# Mutations in a helical minibinder against ribosomal protein bL17

A lone phenylalanine was the only aromatic residue at the site examined on bL17, a protein of the bacterial large ribosomal subunit. It lay on a mostly helical surface, among aliphatic side chains and many arginines and lysines. A 65-residue minibinder was mutated against this site, and each mutant was compared with the working design, the best sequence up to that point. All structures and binding outcomes were computer predictions, and none was measured.

Target sequence: MRHNKKKITLGREKKPREAMFRNLAQSLILHGNIRTTQAKAKALRGVIEPLITIAKKADGLTARRQIQAVLYTDEAINKLVKEVGSKYKDRQGGYTRVIKLPPRKNDGALMARIELV

Starting binder: DIERLKRRIARLEYRISVLKAKISYIEEYGDPESEEYHNLVVALLQTKMLAQKLKNKVEELEAAQ

Computed backbone of the complex, before any changes:
Amino acid sequence: MRHNKKKITLGREKKPREAMFRNLAQSLILHGNIRTTQAKAKALRGVIEPLITIAKKADGLTARRQIQAVLYTDEAINKLVKEVGSKYKDRQGGYTRVIKLPPRKNDGALMARIELV
Amino acid sequence: DIERLKRRIARLEYRISVLKAKISYIEEYGDPESEEYHNLVVALLQTKMLAQKLKNKVEELEAAQ
């Protein structure tokens, strides 16, 4: 039982919350909707909207490089560029919808479903 | 205007380092479920995307020389 809360070791450093938002963005792209807190859903729009705007461009290599600053799986990147970007070609923003859900039972957290429109 | 773009990239990379430091501070001593924390992480990712956009432009211009 070694306590090391204060000790940071190489290879054991926990991922920053940046990784959480990157994972949420990938899940939204891959599945079309996700459930999370209202706060995270609101914040996630700030990541997703630019990604879709970039994906709408027909500049494959440079668009992918920009997208790779956020997304890291080929599956998510390919779906964003090949399917999602094309879907929203004629839309200027507003690519997501946030739907309020009932509060979470044990702590009353404000929940939402964010989905691609 | 390659040199102007490089100066902008340097400024964005400095902002990235500042954002990372603020994020790390909240992870250690604050509330990483706060709106402030979420906004900092989003700003970091947006700044990374912009920095990469400018780097792509510099690479394109240098290749055309």

The starting binder engaged bL17 mainly through its second helix. Binder Val41, Val42, Leu45 and Met49 covered a nonpolar patch that included target Phe21, Val47, Leu51 and Val70. Around it, binder Glu33, Glu35 and Glu59 formed salt bridges with target Arg17, Lys42 and Arg65, respectively. Every mutation below was made in the binder.

## 1. p.Leu44Gly/p.Gln52Leu

The helix 2 pair p.Leu44Gly/p.Gln52Leu gave a predicted loss. Binder Leu44 had only grazed target Glu18, and glycine made no lasting contact. Gln52 had rested against target Arg65 and Gln66, whereas leucine met Ala69 instead. Although binder Val42 picked up target Phe21, a helix loosened by glycine or the departure from those polar partners may have cost more.

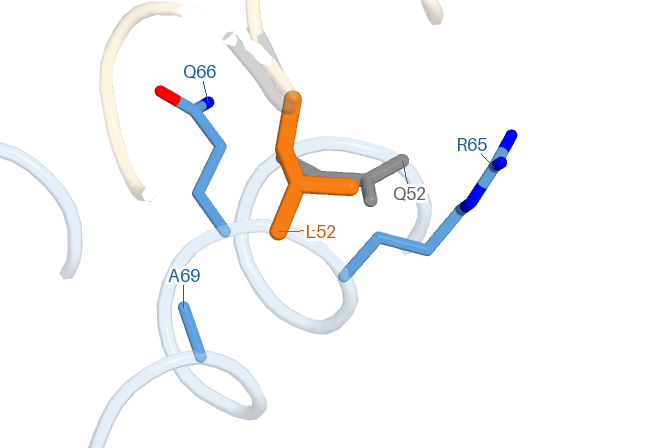
Close-up of p.Gln52Leu, with the old side chain in gray, the new one in orange, and target Arg65, Gln66 and Ala69 in blue. These views use one predicted model apiece and draw its polar contacts as dashes; the description keeps to bonds found in a majority of the models.

## 2. p.Gln46Ala

The mutation p.Gln46Ala was predicted to diminish binding. From helix 2, binder Gln46 had formed a hydrogen bond to the backbone of target Gly46. An alanine side chain cannot make that bond, which offered a likely explanation, although the mutant could not be placed reliably on the target.

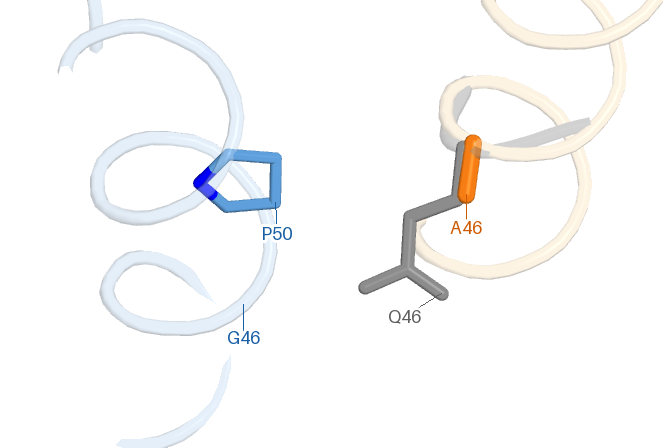
The p.Gln46Ala mutation beside target Gly46 and Pro50.

## 3. p.Val42Phe

A large predicted loss followed p.Val42Phe. Binder Val42 had sat against target Ala43, Gly46 and Val47, and the phenylalanine mutant yielded no dependable binding geometry. Alanine and glycine let a neighbouring helix approach closely, so there was probably too little room for an aromatic ring.

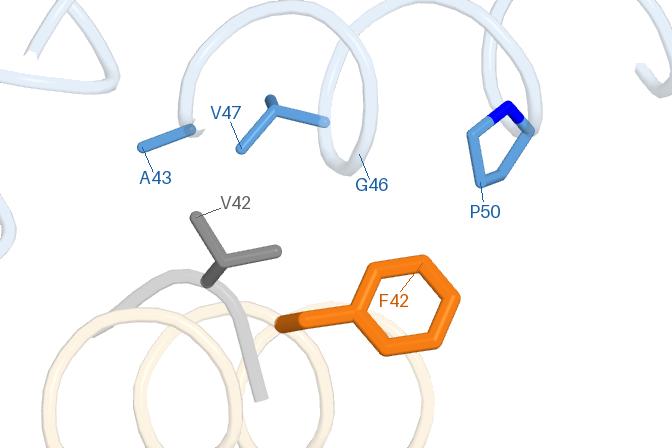
The p.Val42Phe mutation with target Ala43, Gly46, Val47 and Pro50.

## 4. p.Met49His

The calculation disfavored p.Met49His. Binder Met49 had lain on target Pro50, Leu51 and Val70, but with histidine the arrangement of the complex was uncertain. A rigid, polar ring presumably suited this hydrophobic surface less well than an aliphatic chain did.

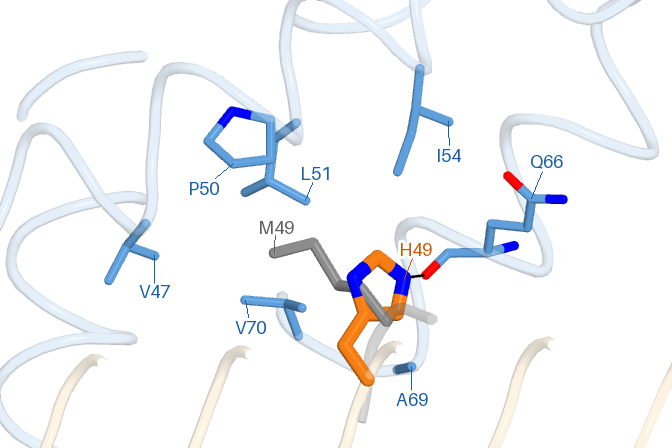
The p.Met49His mutation among target residues including Pro50, Leu51 and Val70.

## 5. p.Glu33Ala/p.Glu59Leu

The p.Glu33Ala/p.Glu59Leu mutant was a poorer predicted binder. Glu33, in the binder's loop, had paired with target Arg17, and Glu59, late in helix 2, with target Arg65. No trustworthy pose emerged, but neither replacement could form a salt bridge. Weaker attraction to the basic target was a plausible cause, with each mutation's share unresolved.

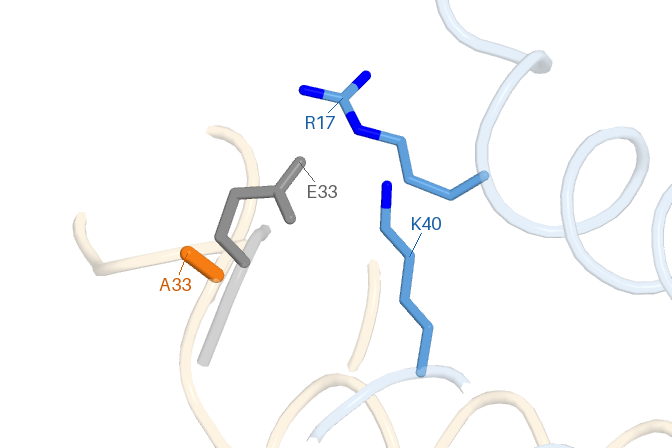
The p.Glu33Ala mutation near target Arg17 and Lys40.

## 6. p.Met49Tyr/p.Glu59Gln

Together, p.Met49Tyr/p.Glu59Gln were predicted to diminish binding sharply, and the binder's placement became doubtful. Tyrosine put a bulky ring where methionine had fitted against target Pro50, Leu51 and Val70, while glutamine removed the charge that had paired with target Arg65. Crowding, the missing salt bridge or both may have been responsible.

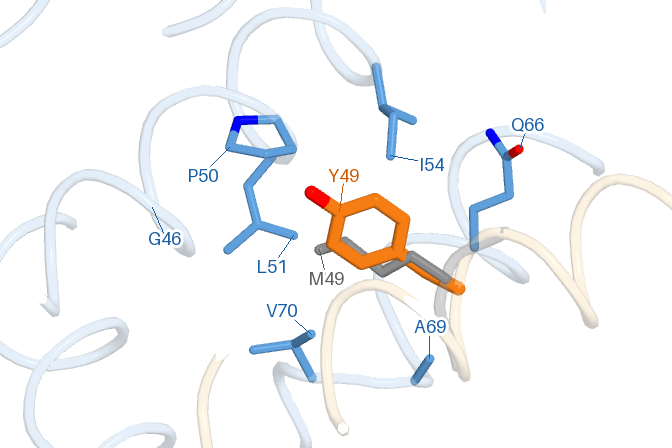
The p.Met49Tyr mutation laid onto the earlier design's pose, with target residues including Pro50, Leu51 and Val70.

## 7. p.Val41Met

The mutation p.Val41Met produced a predicted gain and entered the working design. Like valine, methionine at this helix 2 position touched target Arg17, Glu18 and Phe21, while binder His38 lost its contact with Phe21. The unchanged partners left the gain without a clear cause, though a longer, flexible chain may have followed their surface more closely.

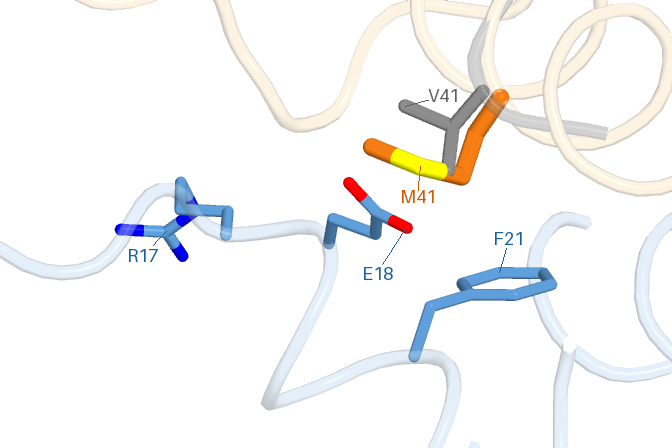
The p.Val41Met mutation against target Arg17, Glu18 and Phe21.

## 8. p.Leu45Phe/p.Met49Ile

The combination p.Leu45Phe/p.Met49Ile was predicted to boost binding, and both mutations were kept. Binder Phe45 retained leucine's target partners, Glu18, Phe21, Arg22, Val47 and Val70. Ile49 met target Leu51 and Val70, as methionine had in the working design. The ring may have filled the space beside target Phe21 more fully, and isoleucine offered a compact hydrophobic shape, but neither was tested alone.

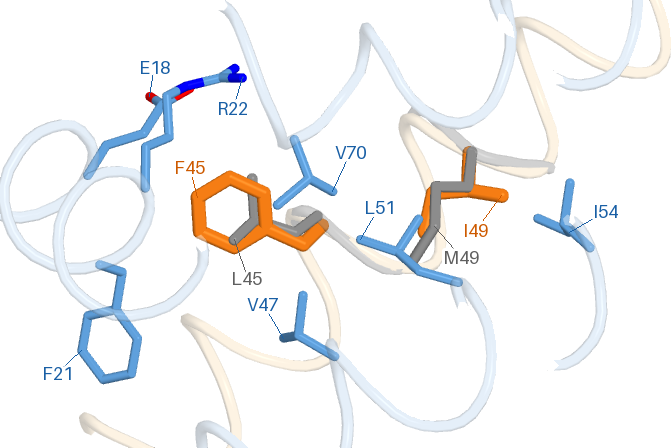
The p.Leu45Phe/p.Met49Ile pair with target residues including Phe21, Val47, Leu51 and Val70.

## 9. p.Tyr37Trp/p.Lys53Ser

Predicted binding was essentially unchanged by p.Tyr37Trp/p.Lys53Ser, and the pair was not adopted. Tryptophan, early in helix 2, leaned on target Arg17 as tyrosine had. Serine preserved the contact with target Gln66 while removing a positive charge near target Lys57. Target Arg17 also gained a salt bridge to binder Glu33 and lost contact with binder Met41, so small effects may have cancelled.

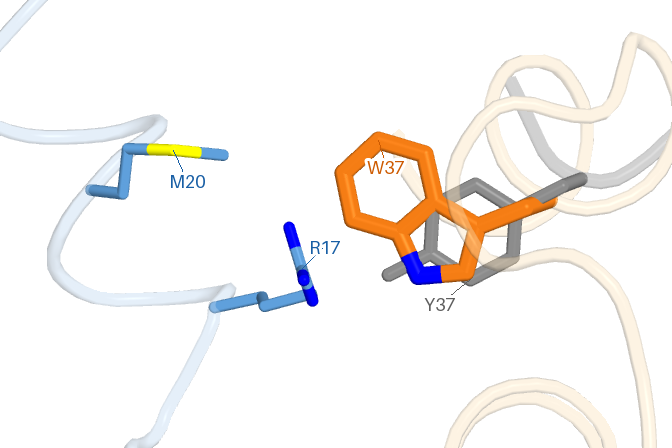
The p.Tyr37Trp mutation beside target Arg17 and Met20.

## 10. p.Ile23Met

The p.Ile23Met mutant was a better predicted binder and became the working design. Neither side chain at this helix 1 position held a steady contact with the target. A salt bridge appeared between binder Glu33 and target Arg17, possibly through a small adjustment of the binder, but no direct contact explained the gain.

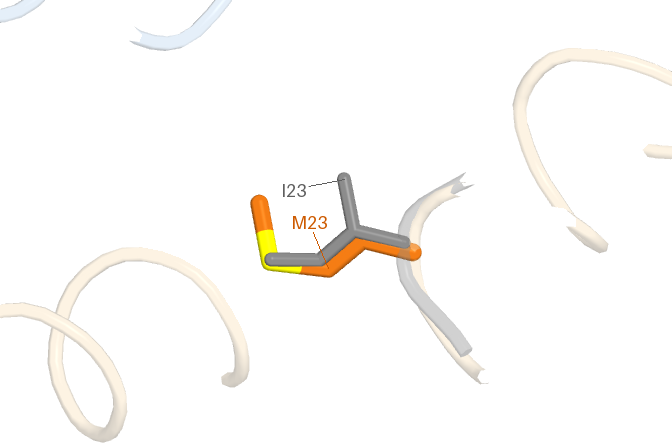
The p.Ile23Met mutation, with no target residue close enough to be drawn.

## 11. p.Phe45Tyr/p.Gln46Tyr

The double mutation p.Phe45Tyr/p.Gln46Tyr was strongly disfavored by the calculation and gave no reliable complex. Binder position 45 had faced target Phe21, Val47 and Val70, where an added hydroxyl could be costly to bury. Binder position 46 exchanged the amide that had bonded to target Gly46 for a large ring. Either change could have disrupted the middle of the interface.

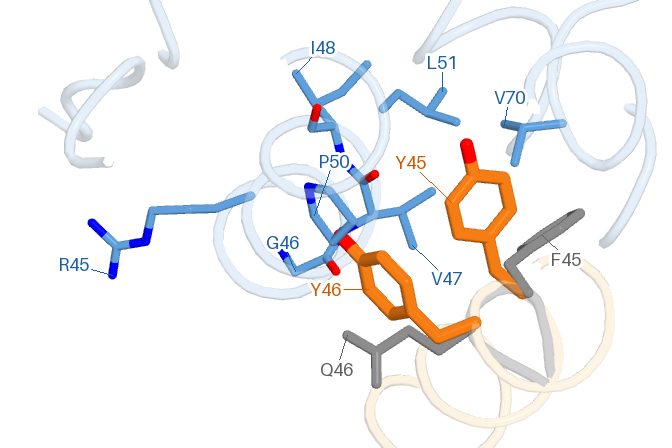
The p.Phe45Tyr/p.Gln46Tyr pair laid onto the earlier design's pose, with target residues including Gly46, Val47, Pro50 and Val70.

## 12. p.Lys20Arg/p.Val42Gly

The calculation favored p.Lys20Arg/p.Val42Gly, and both mutations were carried forward. On helix 1, Lys20 had scarcely reached target Lys15 and Glu18. Arginine formed a salt bridge with Glu18 and lay against Lys15 despite their like charges. Binder Gly42 gave up valine's packing and only brushed target Ala43 and Val47, while binder Gln46 settled against target Gly46.

Meanwhile, binder Lys48 lost its bridge to target Glu18, and binder His38 lost contact with target Ala43. Arginine's reach, a closer approach allowed by glycine, or both may have outweighed these losses.

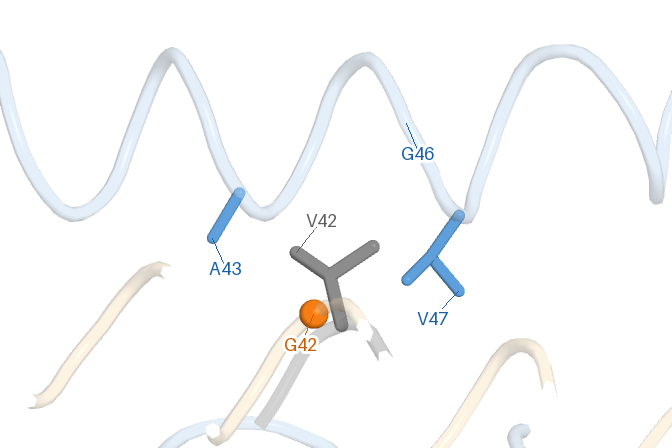
The p.Val42Gly mutation opposite target Ala43, Gly46 and Val47.

## 13. p.His38Gly

The mutation p.His38Gly made little predicted difference and was not retained. Binder His38 had rested on target Ala39 and Lys40, whereas glycine made only glancing contact with target Ala39 and Ala43. Since the whole side chain could be removed, its packing near the start of helix 2 apparently contributed little.

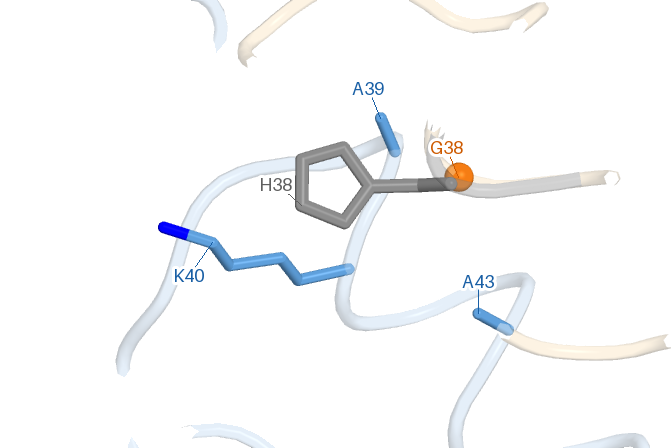
The p.His38Gly mutation near target Ala39, Lys40 and Ala43.

## 14. p.Lys48Arg

With p.Lys48Arg, predicted binding stayed about level, so the working design kept lysine. Arginine reached from helix 2 to form a salt bridge with target Glu18 but, like lysine, sat near the positive target Arg22. The bridge may have added little because binder Arg20 already paired with the same glutamate.

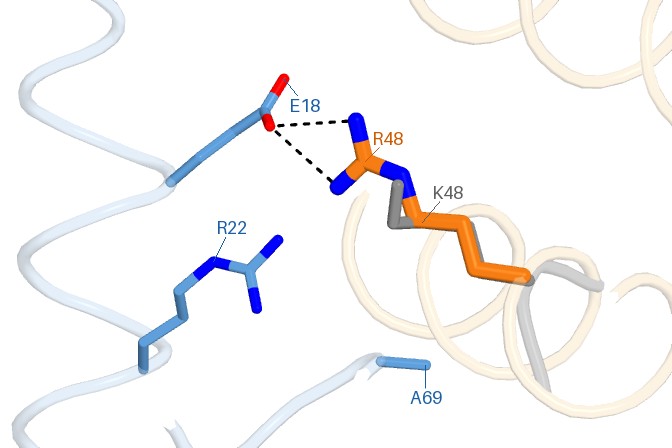
The p.Lys48Arg mutation with target Glu18, Arg22 and Ala69.

## 15. p.Met41Phe

The p.Met41Phe mutant was a far poorer predicted binder. Phenylalanine touched target Arg17, Glu18 and Phe21, just as methionine and valine had, so the contacts alone did not account for the loss. Shape may have mattered, with a rigid ring unable to adapt to a space that accepted valine and suited methionine better.

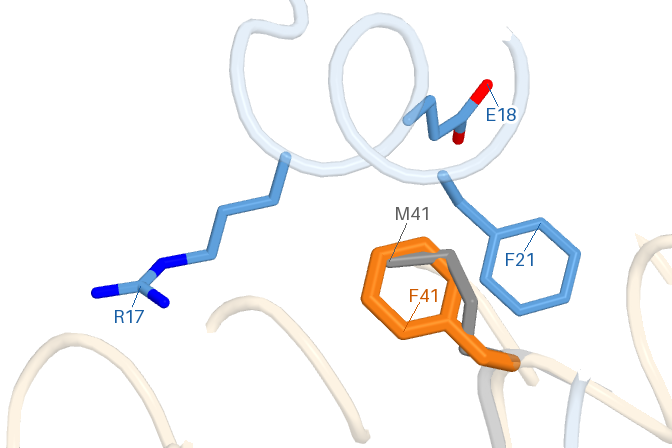
The p.Met41Phe mutation against target Arg17, Glu18 and Phe21.

## 16. p.Tyr37His/p.Phe45Val

The pair p.Tyr37His/p.Phe45Val caused a large predicted loss. Binder His37 stayed on target Arg17, but Val45 kept only target Val47 and Val70, losing Glu18, Phe21 and Arg22. Among several shifts nearby, binder Met41 traded target Arg17 for Val47, and binder Gln46 lost its hydrogen bond to target Gly46. An underfilled hydrophobic centre was a likely cause, although an effect of histidine could not be excluded.

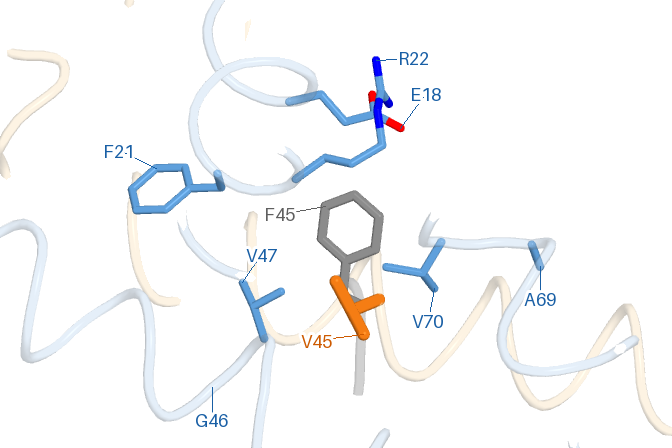
The p.Phe45Val mutation among target residues including Glu18, Phe21, Arg22, Val47 and Val70.

## 17. p.Arg20Met/p.Gln46Asp

The mutations p.Arg20Met/p.Gln46Asp were predicted to diminish binding greatly, and the binding mode was left unresolved. Methionine could not reproduce arginine's salt bridge with target Glu18. Aspartate was shorter than glutamine and lacked its amide to donate a hydrogen bond to the backbone of target Gly46. The mutant had probably given up both polar anchors at once.

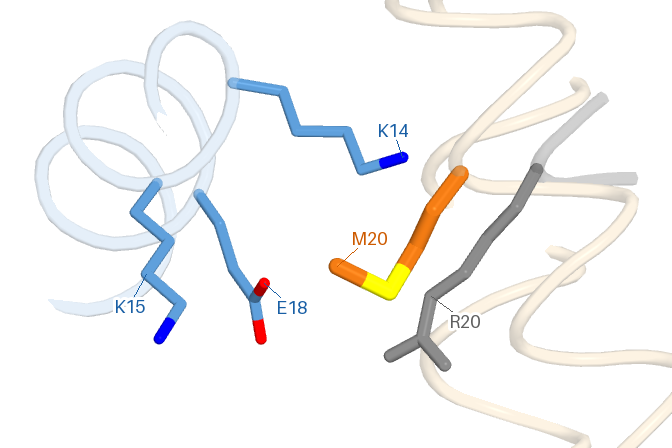
The p.Arg20Met mutation beside target Lys14, Lys15 and Glu18.

## 18. p.Pro32Val/p.Lys53Pro

The p.Pro32Val/p.Lys53Pro mutant was disfavored by the calculation. Valine in the binder's loop still touched target Arg17, and proline in helix 2 still touched target Gln66. However, binder Glu33 lost its bridge to target Lys40, and binder Gln52 left target Arg65. Binder Asn56 switched its hydrogen bond from the backbone of target Thr62 to Arg65. Removing proline may have loosened the loop, while introducing one may have distorted the helix.

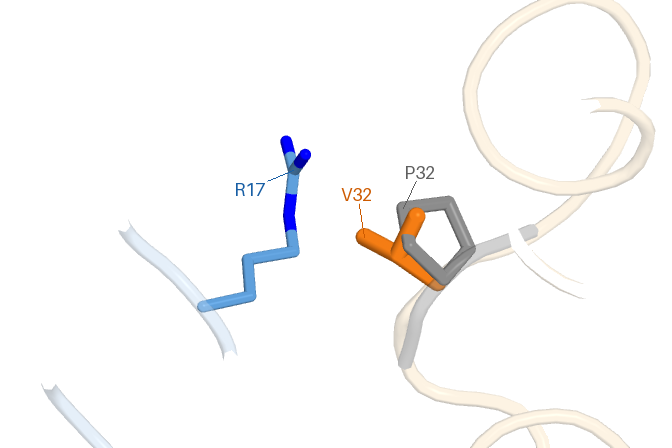
The p.Pro32Val mutation next to target Arg17.

## The final design and what the predictions favored

Mutant 12 was the best design overall. It carried p.Lys20Arg/p.Ile23Met/p.Val41Met/p.Val42Gly/p.Leu45Phe/p.Met49Ile and was a far better predicted binder than the starting sequence, with a confidently modelled interface.

Final binder: DIERLKRRIARLEYRISVLRAKMSYIEEYGDPESEEYHNLMGALFQTKILAQKLKNKVEELEAAQ

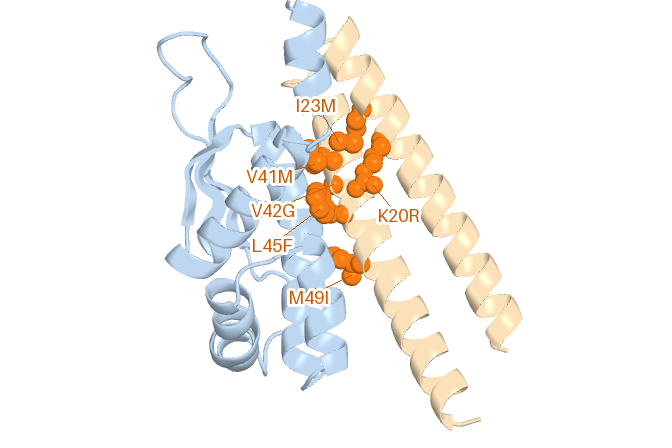
The whole final complex, with the target in pale blue, the binder in pale orange, and side chains that differ from the start as orange spheres.

The predictions favored a closely fitted hydrophobic face on helix 2, covering target Phe21, Val47, Leu51 and Val70. Flexible methionine was preferred at binder position 41, and phenylalanine at 45 was favored together with isoleucine at 49. Opposite target Gly46, the preferred arrangement was a small residue at binder position 42 and glutamine at 46 to bond with the target backbone.

Around this centre, the calculation favored complementary charges: binder Glu33 and Glu59, tested jointly, against target Arg17 and Arg65, and binder Arg20, adopted alongside Gly42, against target Glu18. Binder Met23 helped without a steady contact, while the changes tried at positions 38 and 48 mattered little.

The clearest binder substitutions to avoid were phenylalanine at 41 or 42, alanine at 46 and histidine at 49, each a predicted loss on its own. Paired mutations also argued, less directly, against tyrosine at 45, 46 or 49, valine at 45, aspartate at 46, and the potentially helix-weakening glycine at 44 and proline at 53.